Designing a nanobody against a dioxygenase ferredoxin subunit

The surface this nanobody covers is mostly loops, with small polar, charged and hydrophobic side chains lying close together. It belongs to the ferredoxin subunit of a bifunctional 3-phenylpropionate/cinnamic acid dioxygenase from Chloroflexota. All structures and outcomes here are computed, and none is confirmed by experiment.

Target: MYQKIGHLNDFKNNQIVTYFYDDREILTVKIQDEIFAVDNICSHAEEQLCEGAVIENEIECPRHGARFNLKTGEATEGPALLPIDTFNIKMSDNGDILIES

Starting nanobody: QVQLQESGGGLVQAGGSLRLSCAGSGRTFDGFAMAWFRQAPGKEREFVSSIRMSNGRTVYRDSVKGRFTIARDNAANAVYLQMNSLKPEDTAVYYCAAHDYDDEYNYWGQGTQVTVSS

Folding the sequences together gives this model.
Amino acid sequence: MYQKIGHLNDFKNNQIVTYFYDDREILTVKIQDEIFAVDNICSHAEEQLCEGAVIENEIECPRHGARFNLKTGEATEGPALLPIDTFNIKMSDNGDILIES
Amino acid sequence: QVQLQESGGGLVQAGGSLRLSCAGSGRTFDGFAMAWFRQAPGKEREFVSSIRMSNGRTVYRDSVKGRFTIARDNAANAVYLQMNSLKPEDTAVYYCAAHDYDDEYNYWGQGTQVTVSS
């Protein structure tokens, strides 16, 4: 089942948008025509990833520089051991952003 | 003095099942994430599964989804990995790991051997 969490217009001035879904903070990142959704909380330092930087297809935590692949959630560089959660996202024809529950 | 002790490894035929256990000691693990990694001979250690002890959220490596199930027991400071439909490719030393979010430290167990014969 998919539920609407946002719209493509939310990204018109921002590459990164944070949504709340099911008591989770979800970091969404638009790269070209793709949108990736991962947990907004760094698995190492519990900092908000939305305060960090997008580097190619990775998000870098602002605290200790842990990096996570936006597609897989895998910890790729820095001190993080564990991946972050990923979420299934799709876009409807009218620009709605939908998350799978 | 956080310590992790794995058990439950062994030899099993392909298609069989094993259940690994990891007991944590030294303090309560309610604020930790606990995880399983594995390392086959000549390969890099790879993530298998994790669980957040505070809320039970799980993550699985794609190649084990549907076959492996991680579970927590907060009262026992323990996690378990139920491994079903085992394949020879699952042969590895399985390590328990834990991340302490307060101290931002990672802890490792000594590993338990799992061997899946065809």

Numbering is sequential along each chain rather than by an antibody scheme. Each design mutates the reference, meaning the best nanobody so far.

What does Y101S do in CDR3, where the binder's tyrosine lies against target Ser43 and Glu46 and hydrogen-bonds to the Ser43 backbone? It is predicted to be harmful. No reliable binding pose emerges, probably because serine is too small to replace the ring.

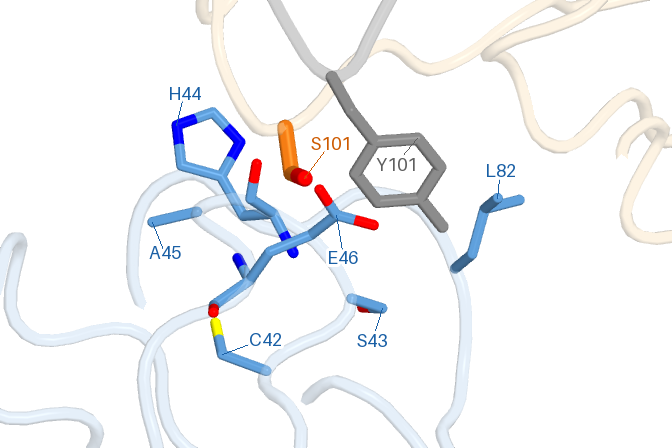
Y101S overlaid on the reference pose near target Ser43 and Glu46, with the old side chain gray, the new one orange and target residues blue. These views use one predicted model apiece and draw its polar contacts as dashes; the text follows the consensus of the predictions, so the two can differ.

How does N106E fare, replacing a CDR3 asparagine that rests on target Leu81? The prediction is that it is harmless, with little change either way. Glutamate keeps that contact and finds no new partner.

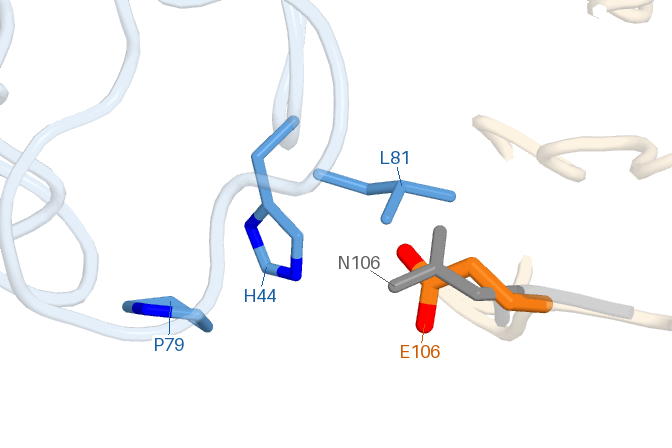
N106E near target His44, Pro79 and Leu81.

The binder's His99 in CDR3 touches target His44 and hydrogen-bonds to its backbone, so what follows from H99Y? This mutation is predicted to be harmful, and the pose becomes uncertain. The longer tyrosine may be unable to reproduce histidine's bonding geometry.

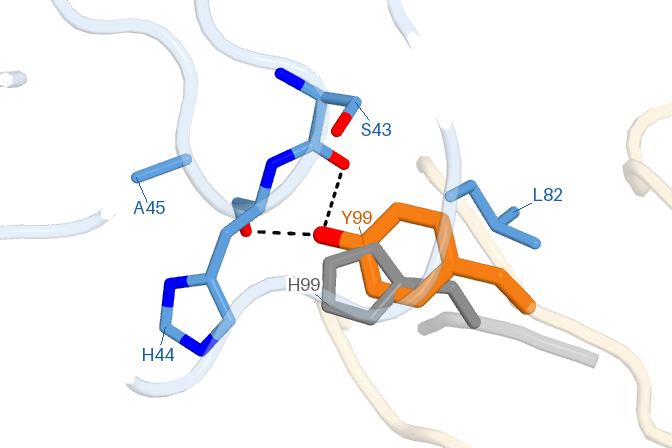
H99Y near target Ser43, His44 and Ala45.

What about A97K, at a CDR3 alanine that only grazes target Leu81? A harmful effect is predicted. The nanobody has no dependable placement, perhaps because a long, charged lysine fits poorly beside the target's leucines.

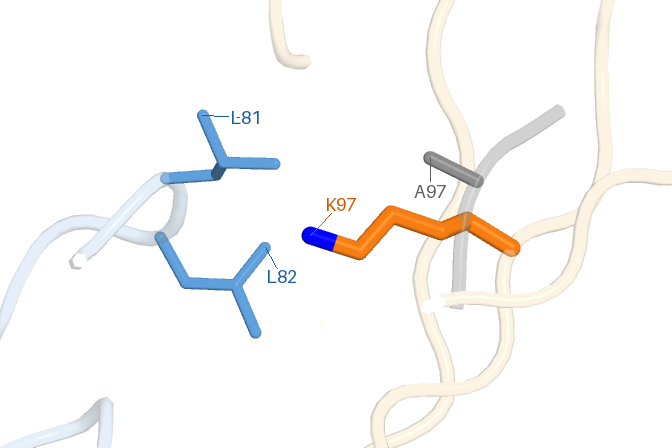
A97K near target Leu81 and Leu82.

What happens with E104D, which shortens a CDR3 glutamate that contacts target His44 and Ala45 and forms a salt bridge with target Arg63? It is predicted to be harmless, leaving the design about level. Aspartate touches and hydrogen-bonds to His44, while the Ala45 contact, the salt bridge and binder His99's packing against His44 disappear. The new bond may offset these losses.

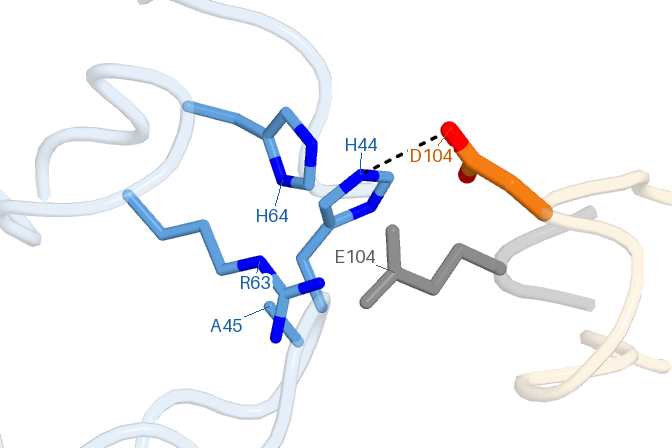
E104D near target His44, Ala45, Arg63 and His64.

How does Y101H compare, putting another ring where the binder's tyrosine meets target Ser43 and Glu46? It comes out as harmful in the prediction. No convincing pose is found, which suggests that a smaller, more polar ring cannot do tyrosine's job.

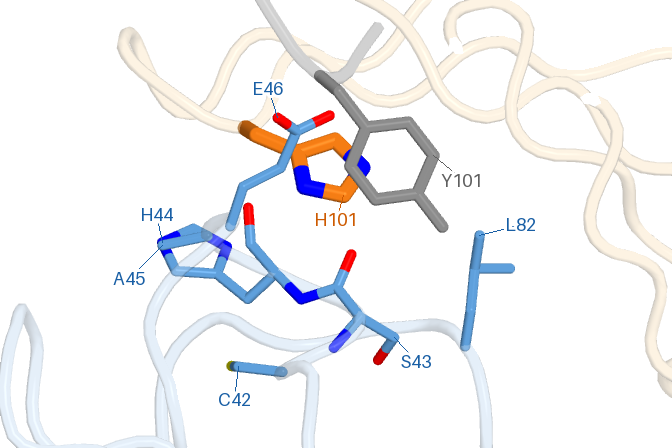
Y101H near target Ser43, His44 and Glu46.

What comes of V59I in CDR2, where the binder's valine just brushes target Pro83 and Asp85? It is predicted to be very helpful, and this design becomes the reference. Isoleucine settles against target Pro83, Ile84 and Asp85, its extra carbon apparently filling a gap that valine leaves open.

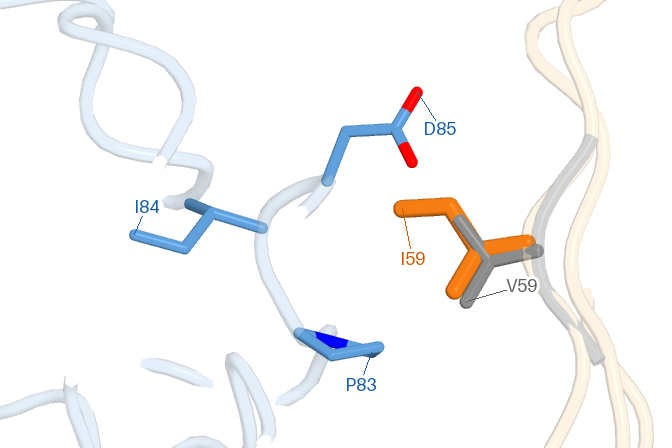
V59I near target Pro83, Ile84 and Asp85.

What if Y101G removes the binder side chain that lies on target Ser43 and Glu46? The predicted effect is very harmful. The model cannot place the nanobody with confidence, probably because glycine offers no packing surface and may also loosen CDR3.

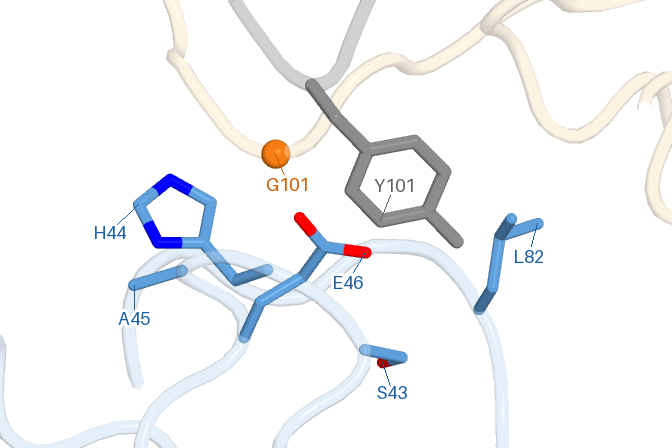
Y101G overlaid on the reference pose near target Ser43 and Glu46.

Where does N106D lead, with the binder's asparagine still resting on target Leu81? It is predicted to be helpful and joins V59I in the reference. Aspartate touches the same leucine, so the contacts do not explain the gain. Charge alone seems insufficient, since glutamate made little difference earlier.

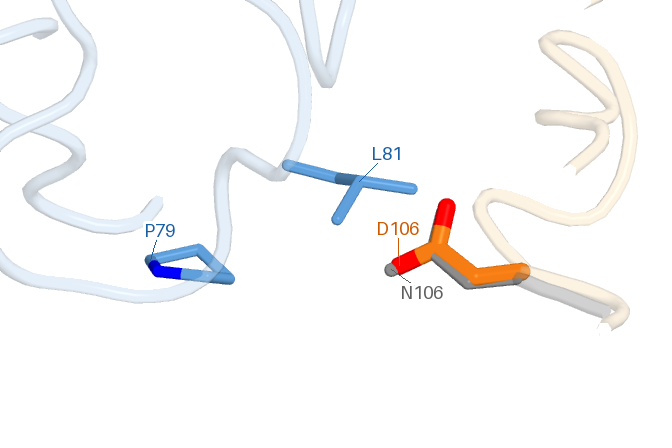
N106D near target Pro79 and Leu81.

What is the effect of I59M, where the binder's isoleucine covers target Pro83, Ile84 and Asp85? It is predicted to be harmful. Methionine reaches all three, although binder Glu104 loses a hydrogen bond to target His64. A flexible, unbranched chain may fit less snugly.

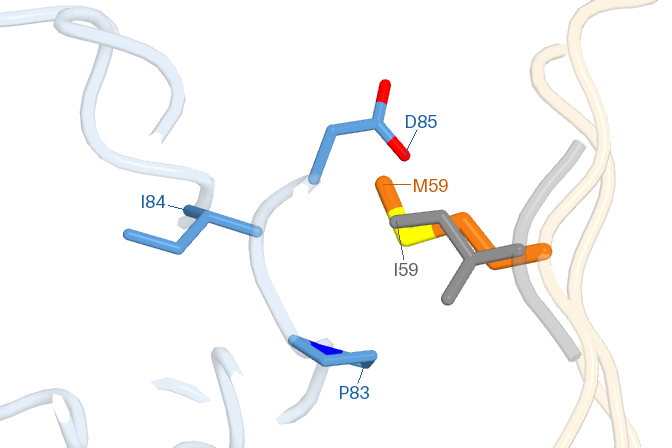
I59M near target Pro83, Ile84 and Asp85.

The binder's Glu104 lies on target His44 and Ala45, pairs with Arg63 and hydrogen-bonds to His64, so what does E104L bring? The mutation is predicted to be helpful and is carried into the reference. Leucine gives up both polar links but keeps the packing. A nonpolar group probably suits this spot because it avoids the cost of stripping water from a charge.

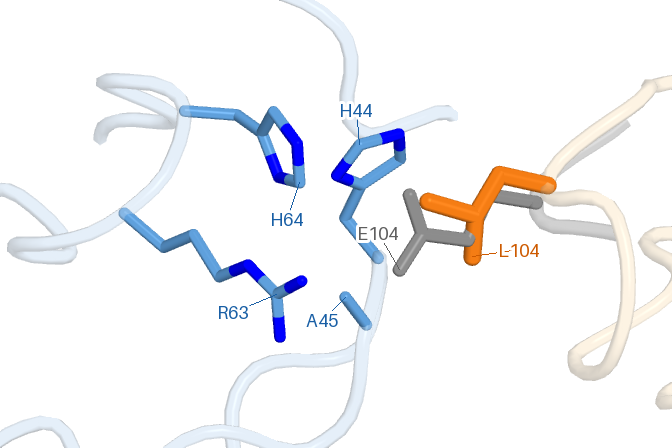
E104L near target His44, Ala45, Arg63 and His64.

Does T58S matter, at a CDR2 threonine that scarcely reaches target Asp85? It is predicted to be harmless, with essentially no change. Serine makes the same faint contact, so the lost methyl group appears to contribute little.

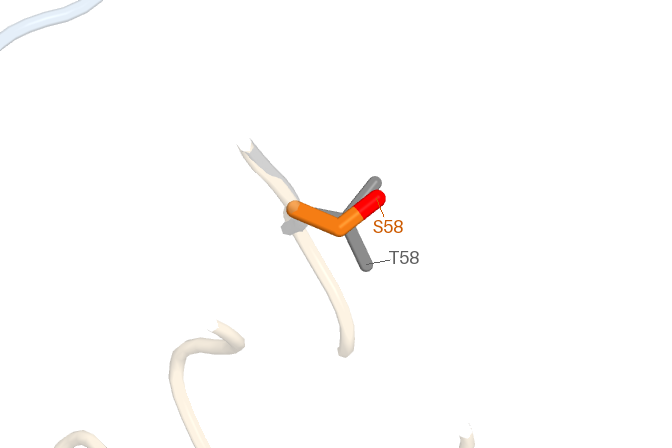
T58S, with no target residue close enough to be drawn.

What results from R52L, replacing a CDR2 arginine that forms a salt bridge with target Glu46? The prediction marks it as harmful. Leucine keeps no consistent contact with the target, presumably lacking both the reach and the charge to engage Glu46.

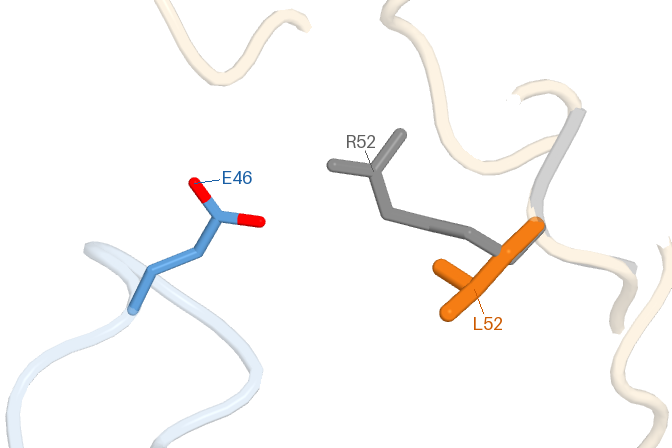
R52L near target Glu46.

How does L104H turn out, where the binder's leucine sits against target His44 and Ala45? It is predicted to be very harmful. Histidine keeps both contacts and even adds a hydrogen bond to the His44 backbone. Its flat, polar ring may match this surface less well than leucine does.

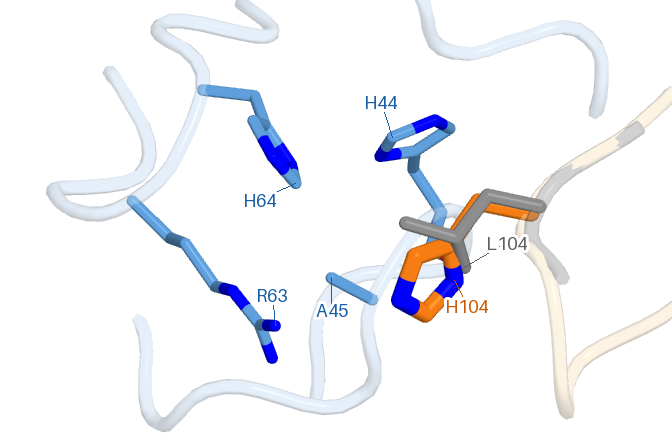
L104H near target His44, Ala45, Arg63 and His64.

What about Y101N, now that the binder's tyrosine spans target Ser43, His44 and Glu46 and bonds to the Ser43 backbone? A very harmful result is predicted. Asparagine touches and hydrogen-bonds to Glu46 but lets go of Ser43 and His44. One polar link seems a poor substitute for the ring's broad coverage.

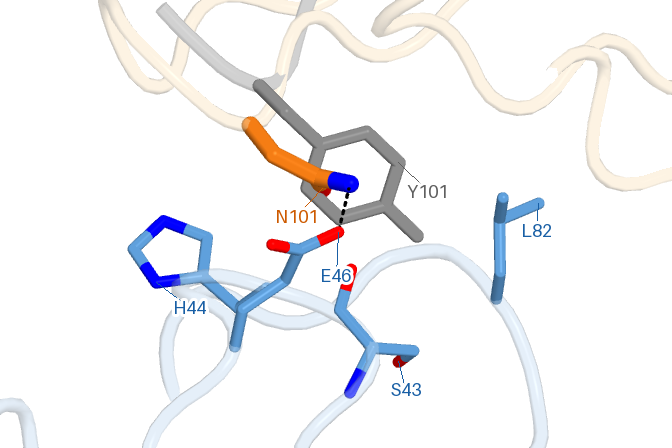
Y101N near target Ser43, His44 and Glu46.

What does L104D do in place of the binder leucine on target His44 and Ala45? This is predicted to be very harmful. Aspartate touches and hydrogen-bonds to His44 but loses Ala45, probably trading good nonpolar packing for a poorly accommodated charge. Its earlier tie was with glutamate, which leucine has since surpassed.

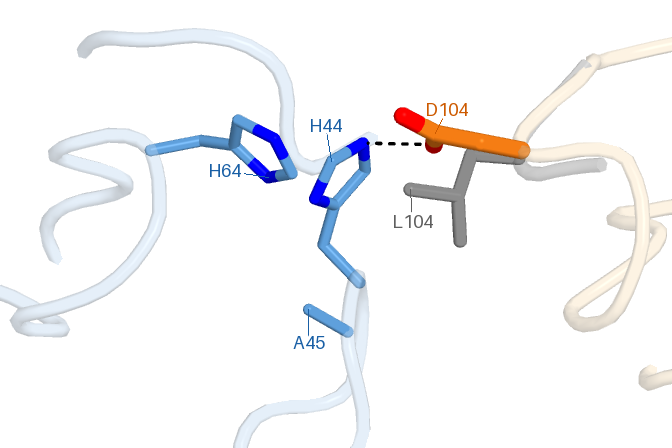
L104D near target His44, Ala45 and His64.

In CDR2, the binder's Arg57 lies against the like-charged target Arg24, so how does R57T fare? It is predicted to be harmful. Threonine hardly reaches Arg24, suggesting that the long side chain's packing is worth more than relief from any charge repulsion.

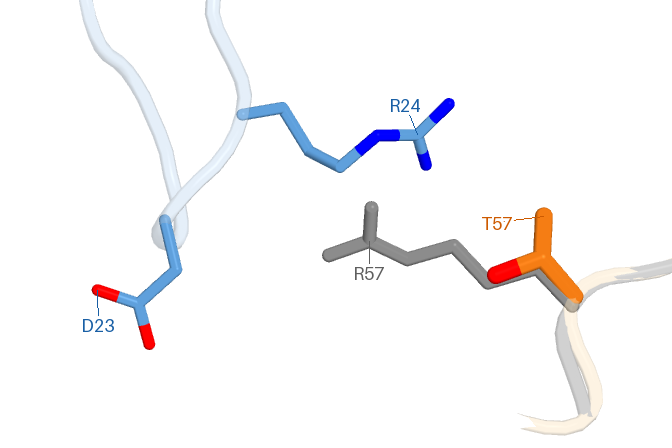
R57T near target Asp23 and Arg24.

What follows when I59N replaces the binder isoleucine on target Pro83, Ile84 and Asp85? Harmful is the predicted outcome. Asparagine keeps Pro83 and hydrogen-bonds to Asp85, and binder Phe47 gains a contact with target Leu82, but Ile84 is lost. The polar additions apparently cannot make up for isoleucine's hydrophobic fit.

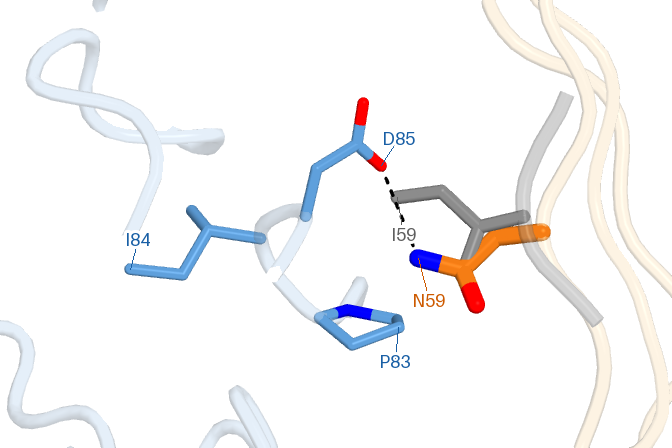
I59N near target Pro83, Ile84 and Asp85.

The best design overall carries V59I+E104L+N106D. It is predicted to be far better than the starting nanobody, with a confidently modelled interface.

Final nanobody: QVQLQESGGGLVQAGGSLRLSCAGSGRTFDGFAMAWFRQAPGKEREFVSSIRMSNGRTIYRDSVKGRFTIARDNAANAVYLQMNSLKPEDTAVYYCAAHDYDDLYDYWGQGTQVTVSS

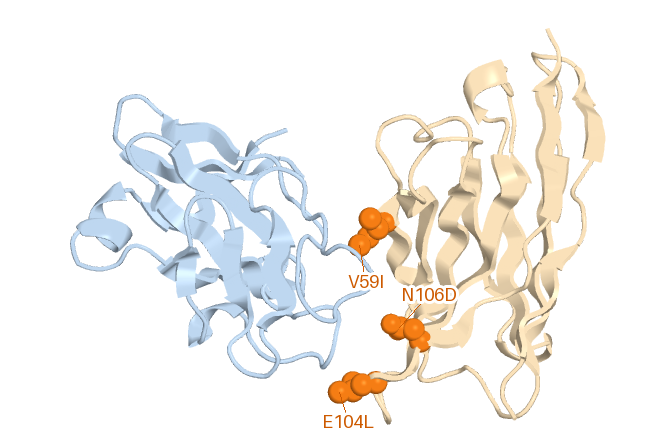
The final complex, with the target pale blue, the binder pale orange and side chains that differ from the start shown as orange spheres.

Along the target's loop from Ser43 to Glu46, the predictions favor a large aromatic ring and a nonpolar side chain, supplied by binder Tyr101 and Leu104. They also favor keeping binder His99 for its backbone hydrogen bond to target His44, and binder Arg52 for its salt bridge to target Glu46. Beside target Arg24, the binder's long Arg57 is preferred to threonine despite the matching charges.

Along the target's stretch from Leu81 to Asp85, the predictions favor branched, hydrophobic Ile59 on the binder, with Asp106 next to target Leu81. The binder's framework residues Phe37, Phe47 and Trp108 also cover this stretch, though they remain untested, and binder position 58 tolerates serine.

The binder changes to avoid, on these predictions, are smaller residues at 101, tyrosine at 99, lysine at 97, leucine at 52, methionine or asparagine at 59, and histidine or aspartate in place of Leu104. At positions 59, 101 and 104, close packing appears to count for more than a new hydrogen bond.